The target was a 2OG-Fe(II) oxygenase from Shandvirus.

Target sequence: MKQDLFSVPVFIDEVDLSKIVIIDEDMQPTFRSGVHTSLRCDKKIPQDTISYLSRVIAKNIDTLNIDYSHLEIVELWRNRYKETDWQEPHIHAFSQWSFIIYEEVDRSRTVFQNPYRNSVHTQMPMYKDYFIEEWFPEFKSGNIVIFPSFIEHYVVPGGVGSTISGNVFIKMWWEN

Starting nanobody, numbered sequentially along the chain: EVQLVESGGGLVQAGGSLRLSCVASGITLGRLAQAWYRQPPGNERDWVATIFADDLSYADSVKGRFTVSRDNAKNTLYLQMNSLEPEDTATYYCWDFSLKIWGQGTLVTVSS

Predicted complex (target, then binder):
């Protein structure tokens, strides 16, 4: 009998892009990667957008059947890519869930990395087709991916488009 | 010791060709994504080409002249550079997204 251990859930869903409004100005390039973001910019985000996205996120994470007080979208920003733009491998250190909405894409250029990939790469190279080190999903415009914030990911250069990213805190009943 | 080592740079006349190599030692190349970047003298590092699974992408300035490829049996990334121009003069670096490492760079000088 074979048992698979230590699975990591990722949720893939669709969003109605017409319900997602982020009014951002003077997007700024990131160091080395060149991606223009509104992460540190003043933004106007209607409460209807926050409520809509919160419902989409809750619909997915509630399938884990974990009792929590509420969720809060603590950051929400747009990324705009020129063909030369990329993002280095990184995590989102302080939230429980992160998400990416593919606003305008030909092909997703986001790659997700297995947290134990270095052990697979160095100790189990003959099994790399079984122990998947990296996952690159084929997302299109209107897709959302929801993933644990500790999952390292990067963006490959060579494409043009835009994504909307966010971070989600889960508040427990004993937290106040 | 884990490293990426570029080679194949040098002095070449305009219109000439060079093939750069980037050999991974002490570890295999990542399965999905590697890229070539270049840094012209006195300028910032610019993206040149990416191999991403089976997809190849190129900066507009090198399209039709440069070709990126990978030989997994030799653990090597290549950049074939044809129809070289003086503006291609730079130090060329390879980058592996999975390993999160840069090579040391190889200098290409294109004379007129």
């Amino acid at each position: 009998m074979k048992q698979d251990l230590f699975s990591v859930p990722v949720f893939i869903d669709e969003v109605d892009l017409s319900k997602i409004v982020i009014i951002d100005e003077d997007m700024q390039p990131t160091f080395r990667s060149g991606v223009h973001t509104s992460l540190r910019c003043d933004k106007k985000i209607p409460q209807d957008t926050i409520s809509y996205l919160s419902r989409v996120i809750a619909k997915n994470i509630d399938t884990l059947n974990i009792d929590y007080s509420h969720l809060e979208i603590v950051e929400l920003w747009r990324n705009r890519y020129k063909e030369t733009d990329w993002q280095e491998p990184h995590i989102h250190a302080f939230s429980q869930w992160s998400f990416i909405i593919y606003e305008e894409v030909d092909r997703s250029r986001t790659v997700f990395q297995n947290p134990y990939r270095n052990s697979v790469h160095t100790q189990m190279p003959m099994y790399k087709d079984y122990f998947i080190e990296e996952w690159f999903p084929e997302f299109k415009s209107g897709n959302i991916v929801i993933f644990p914030s500790f999952i390292e990911h990067y963006v490959v250069p060579g494409g043009v488009g835009s994504t909307i990213s966010g971070n989600v805190f889960i508040k427990m009943w004993w937290e106040n | 010791e884990v490293q990426l080592v570029e080679s194949g740079g040098g002095l070449v006349q305009a219109g000439g060709s060079l093939r750069l190599s980037c050999v991974a030692s002490g570890i295999t190349l990542g399965r999905l994504a590697q890229a070539w970047y270049r840094q012209p003298p006195g300028n910032e590092r610019d993206w040149v080409a990416t191999i991403f699974a089976d997809d190849l992408s190129y900066a507009d300035s090198v399209k039709g002249r440069f070709t990126v490829s990978r030989d997994n049996a030799k653990n090597t990334l290549y950049l074939q550079m044809n129809s070289l121009e003086p503006e291609d003069t730079a130090t060329y670096y390879c980058w592996d997204f999975s390993l999160k490492i840069w090579g040391q760079g190889t200098l290409v000088t294109v004379s007129s």

All structures and binding outcomes here are computed predictions, with no experimental measurements behind them.

## Step 1: F52R

Binder Phe52, in CDR2, lay against target Val111, Phe136 and Val156. Substituting arginine was predicted to be harmful, so the starting design remained the running best. Arg52 formed a salt bridge with target Glu134 but left both valines, suggesting that an ion pair was poor compensation for hydrophobic contact here.

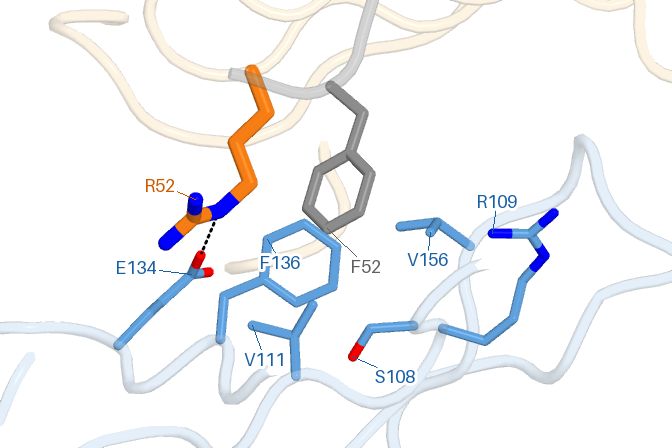
F52R near target Val111, Glu134, Phe136 and Val156, with the old side chain gray, the new one orange and target residues blue. The close-ups each come from a single predicted structure, whose polar contacts are dashed; a bond that most other predictions lack is treated as absent in the text.

## Step 2: L32I and F52L

Binder Leu32, in CDR1, touched target Val111, Glu134 and Phe136, sharing that surface with Phe52. With both substituted, the design was expected to be a stronger binder and became the running best. Ile32 retained Val111 and Glu134, while Leu52 contacted target Arg109, Phe136 and Val156. The pair may have fitted this largely nonpolar patch better, though neither was tested alone.

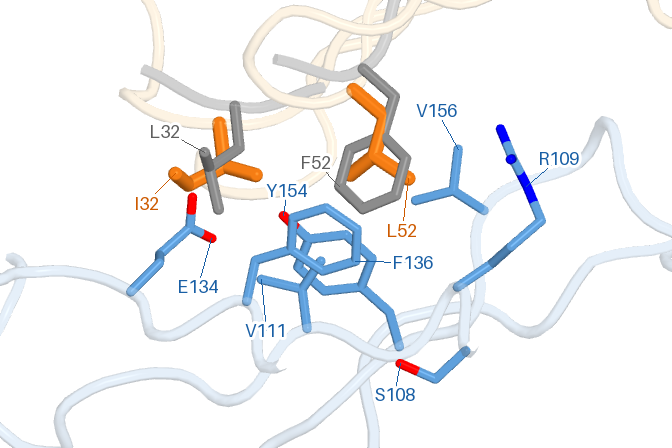
L32I and F52L beside target Arg109, Val111, Phe136 and Val156.

## Step 3: D55E, Y58Q and F97L

In CDR2, Asp55 formed a salt bridge with target Arg107, and Tyr58 grazed target Glu83. In CDR3, Phe97 rested against target Trp86, Tyr154, Val156 and Pro157. The triple substitution scored below the running best and was discarded. Glu55 lost the bridge and approached the like-charged target Glu138, Gln58 made no lasting contact, and Leu97 lost Trp86. Either repulsion or reduced aromatic contact could have been responsible.

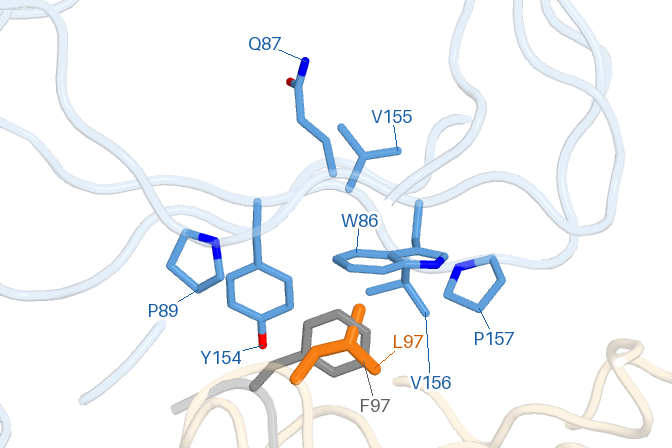
F97L among target Trp86, Tyr154, Val156 and Pro157.

## Step 4: D55Y and W95Y

Binder Asp55 was paired with target Arg107, and Trp95, in CDR3, leaned on target Trp86. The design with tyrosine at both positions was predicted to bind more tightly and became the running best. Tyr95 preserved the Trp86 contact. Tyr55 lay against target Arg107, Phe136 and Glu138 and hydrogen-bonded to the glutamate. A neutral ring with a hydroxyl plausibly suited this mixed surface, although its contribution was not isolated.

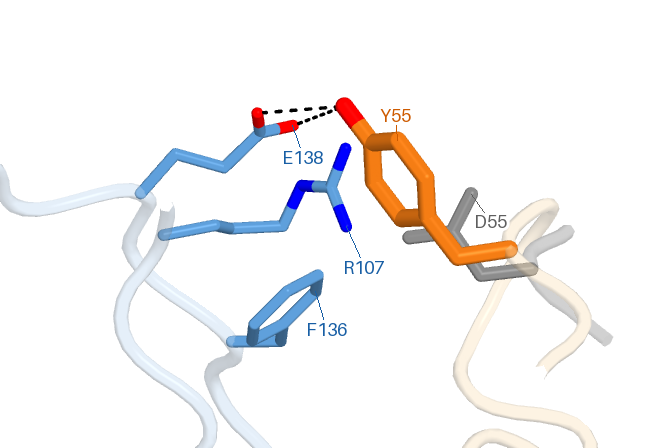
D55Y with target Arg107, Phe136 and Glu138.

## Step 5: T28H and L52W

Thr28, in CDR1, touched target His121 and made a backbone hydrogen bond to it, while Leu52 met target Arg109, Phe136 and Val156. The resulting design was expected to be a much weaker binder and was dropped. His28 contacted target Lys128 instead. Trp52 hydrogen-bonded to target Glu134 but lost Arg109 and Val156, and binder Ile32 lost target Val111. The large indole may have disrupted the hydrophobic patch.

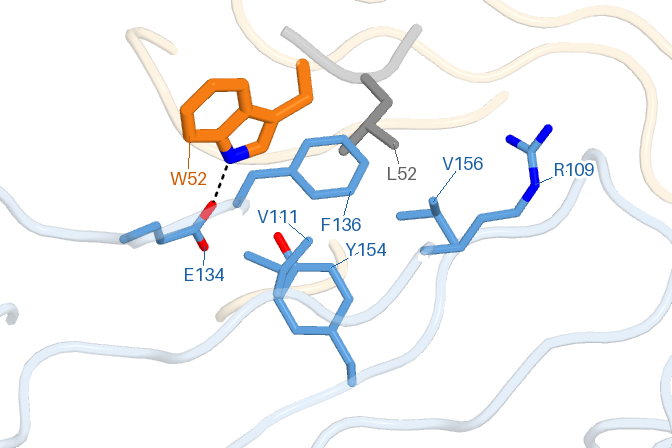
L52W near target Val111, Glu134, Phe136 and Val156.

## Step 6: Y95R and S98P

Within CDR3, Tyr95 contacted target Trp86, and Ser98 only brushed target Gln113, Arg117 and Glu134. This pair scored far below the running best and was rejected. The complex could not be modelled reliably, leaving no contacts to interpret. A charge beside Trp86 or a proline restricting the loop might have been responsible.

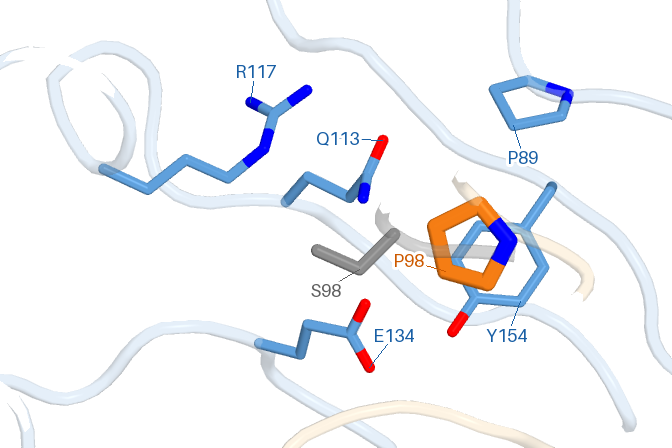
S98P near target Gln113, Arg117 and Glu134.

## Step 7: Y58A and Y95L

Binder Tyr58 had marginal contact with target Glu83, and Tyr95 sat against target Trp86. Shortening both was predicted to be harmless, but offered no gain and was not retained. Ala58 stayed peripheral and Leu95 still reached Trp86, so neither position appeared to require an aromatic ring.

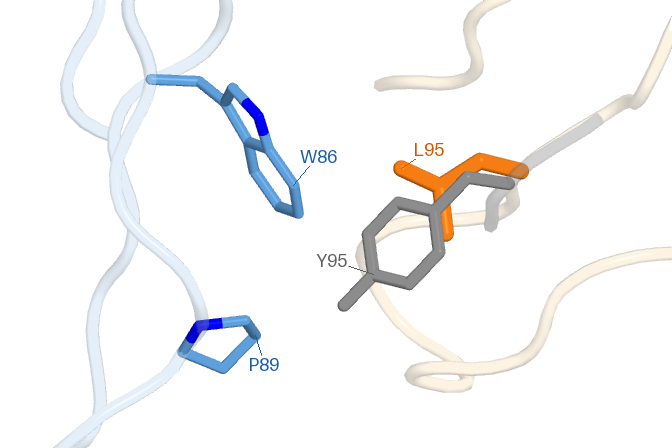
Y95L beside target Trp86 and Pro89.

## Step 8: F97Y and K100V

Binder Phe97 adjoined target Trp86, Tyr154, Val156 and Pro157. Lys100, also in CDR3, touched target Pro89 and formed a salt bridge with Glu152, close to the like-charged Arg117. The variant scored about level with the running best, which stood. Tyr97 kept the same partners, whereas Val100 kept only Pro89. Relief of repulsion may have offset the lost salt bridge.

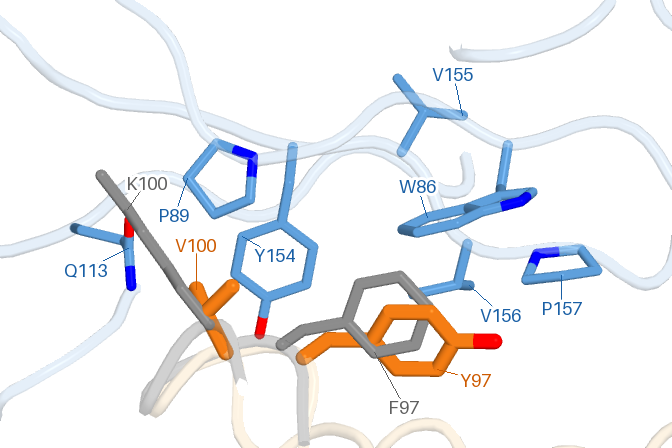
F97Y and K100V with target Trp86, Pro89, Tyr154 and Pro157.

## Step 9: I27P and T28I

Ile27 and Thr28, in CDR1, both met target His121, the threonine also through a backbone hydrogen bond. Predicted binding was essentially unchanged, and the substitutions were not kept. Pro27 now made a backbone hydrogen bond to His121, while Ile28 scarcely reached it. This part of the loop seemed to tolerate different arrangements.

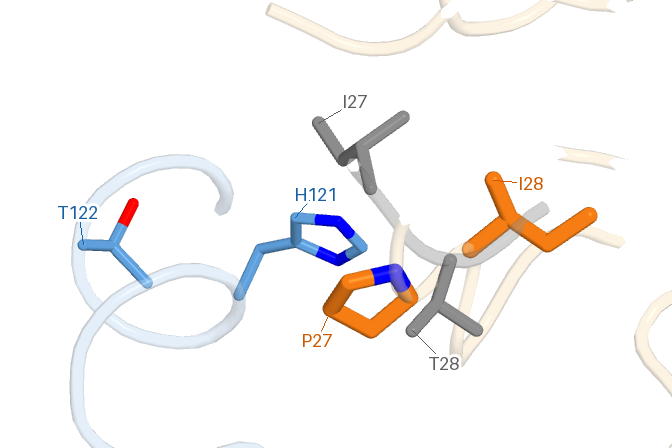
I27P and T28I near target His121 and Thr122.

## Step 10: S98G

Binder Ser98 lay at the fringe of target Gln113, Arg117 and Glu134. The glycine variant was predicted to bind more weakly and was set aside. Gly98 gained a backbone hydrogen bond to Gln113, but framework Tyr37 lost its hydrogen bond to target Trp86. These shifts did not clearly explain the result.

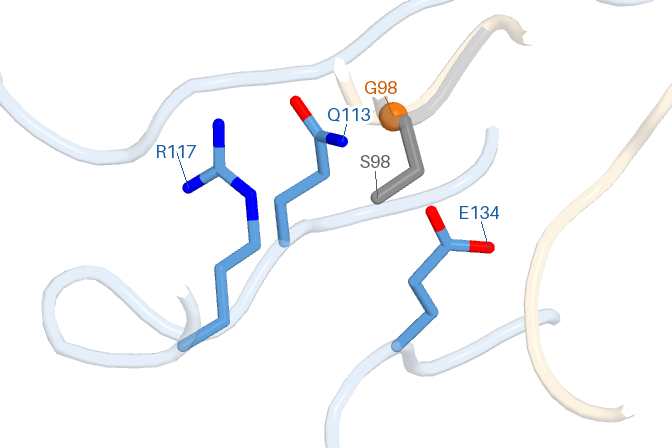
S98G near target Gln113, Arg117 and Glu134.

## Step 11: L52Y and K100R

Binder Leu52 contacted target Arg109, Phe136 and Val156, and Lys100 engaged target Pro89 and Glu152. Together the substitutions were predicted to be very harmful, and the running best stood. Arg100 preserved both contacts and added a hydrogen bond to the Pro89 backbone. Tyr52 touched target Val111, Glu134 and Phe136 but, like arginine and tryptophan before it, lost Val156, making it the likelier cause.

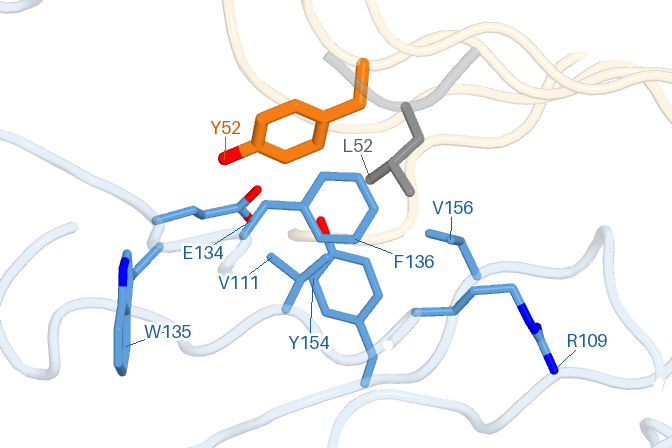
L52Y among target Val111, Glu134, Phe136 and Val156.

## Step 12: I32T

Binder Ile32 rested on target Val111 and Glu134. With threonine in its place, the design was expected to be a weaker binder and was discarded. Thr32 retained only Glu134. Although branched like isoleucine, it was probably too short and polar to cover the valine.

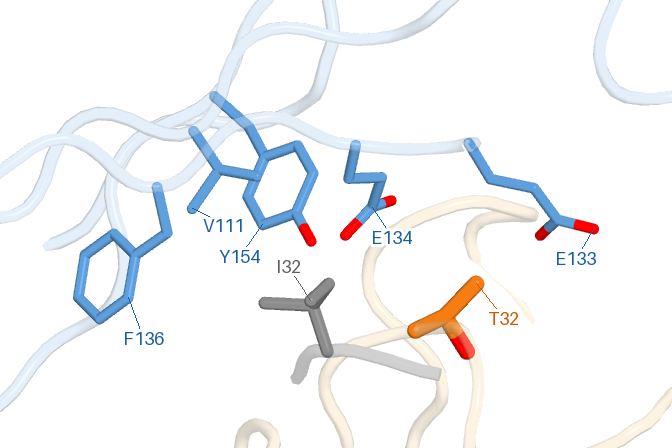
I32T beside target Val111 and Glu134.

## Step 13: A33V

Ala33, in CDR1, sat against target Tyr154. The valine variant scored far below the running best and was rejected. Val33 reached target Val156 as well, but binder Ile27 and Thr28 lost target His121. The added bulk may have displaced the loop from a closely fitted site.

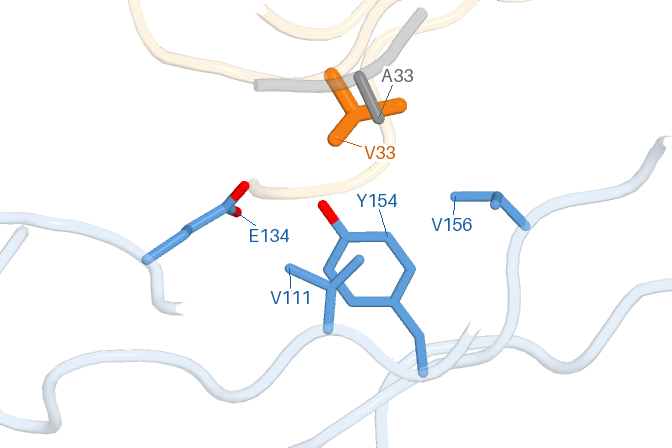
A33V next to target Tyr154 and Val156.

## Step 14: L99N

Leu99, in CDR3, made only glancing contact with target His121. Asparagine was predicted to be helpful, giving a new running best. Asn99 remained peripheral, so its own contacts did not explain the gain. Nearby, binder Ser98 acquired a backbone hydrogen bond to target Gln113 and Lys100 no longer lay close to target Arg117, hinting at a better-seated loop.

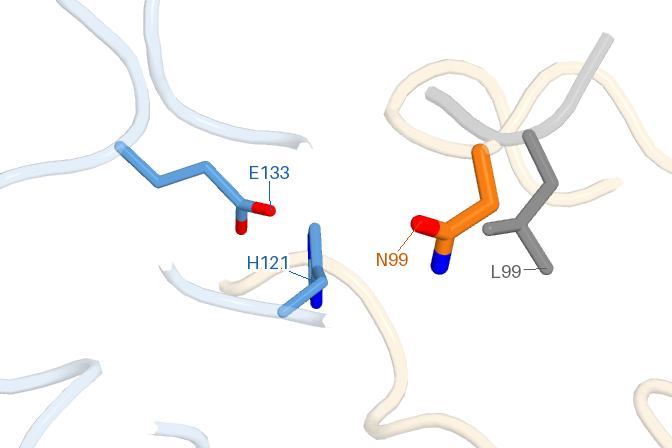
L99N near target His121 and Glu133.

## Step 15: A33M, L52Y and K100R

Binder Ala33 touched target Tyr154, Leu52 met target Arg109, Phe136 and Val156, and Lys100 engaged target Pro89 and Glu152. The combination was predicted to bind far more weakly and was dropped. Met33 spread onto Phe136 and Val156, Tyr52 again lost Val156, and Arg100 kept the salt bridge. Binder Ile32 and Thr50 lost target Val111 and Val156, respectively, consistent with crowding of the hydrophobic patch.

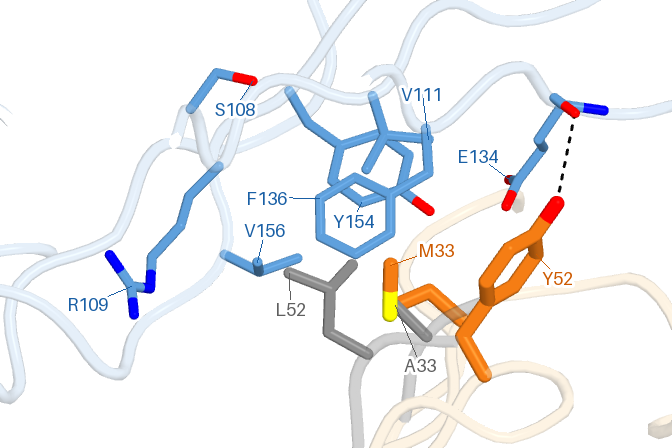
A33M and L52Y around target Glu134, Phe136, Tyr154 and Val156.

## Step 16: G30S, S57I and S98G

Gly30, in CDR1, had no persistent target contact. Ser57, in CDR2, hydrogen-bonded to target Arg109 and touched Gly158, while the backbone of binder Ser98 bonded to target Gln113. The variant scored above the running best and replaced it. Ser30 gained a hydrogen bond to target Glu134, Ile57 retained only Gly158, and Gly98 preserved the backbone bond. Because S98G alone had been unfavorable earlier, the gain may have come from its companions or from the new context of Asn99.

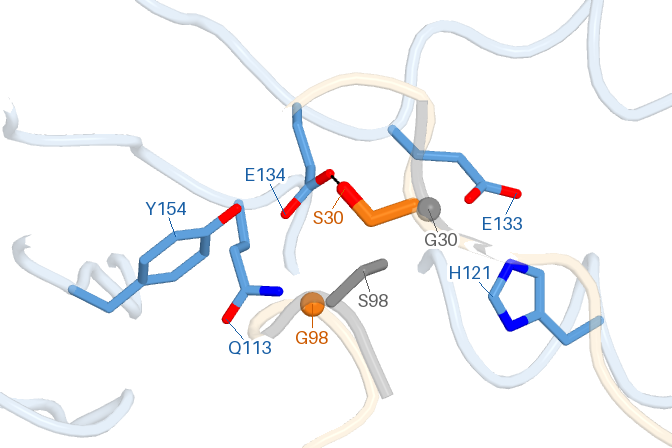
G30S and S98G near target Gln113 and Glu134.

## What the predictions favored

The best design overall came from step 16 and carried G30S, L32I, F52L, D55Y, S57I, W95Y, S98G and L99N. Its complex was modelled with confidence, and it was expected to be a much stronger binder than the starting nanobody.

Final sequence: EVQLVESGGGLVQAGGSLRLSCVASGITLSRIAQAWYRQPPGNERDWVATILADYLIYADSVKGRFTVSRDNAKNTLYLQMNSLEPEDTATYYCYDFGNKIWGQGTLVTVSS

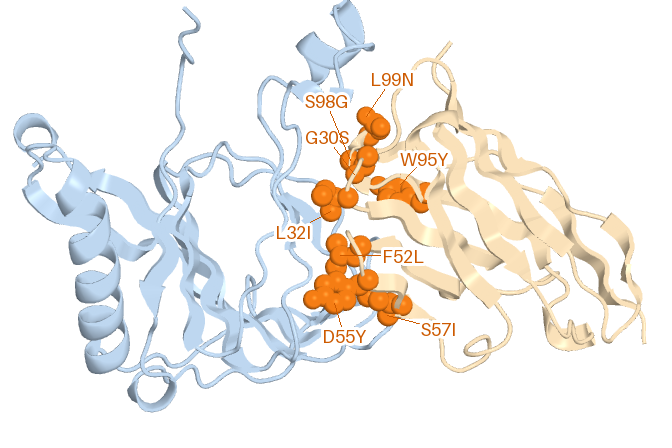
The final complex, with the target pale blue, the binder pale orange and side chains that differ from the start as orange spheres.

The predictions favored close, nonpolar coverage of target Val111, Phe136, Tyr154 and Val156, supplied by binder Ile32, Leu52 and a small Ala33. Around target Trp86 and Pro157, they supported an aromatic residue at binder position 97 and an aromatic or leucine side chain at 95, with framework Trp47 and Trp102 completing the surface. At the rim, the preferred designs placed Tyr55 against target Arg107 and Glu138 and Ser30 against target Glu134, although both arrived with other substitutions. Binder positions 27, 28 and 58 appeared tolerant.

The predictions argued against enlarging binder position 33, putting a short polar residue at 32, or placing arginine, tyrosine or tryptophan at 52. Glutamate at 55 and the pairing of Arg95 with Pro98 were also suspect. New hydrogen bonds and salt bridges did not rescue predicted binding when the central hydrophobic fit was disturbed.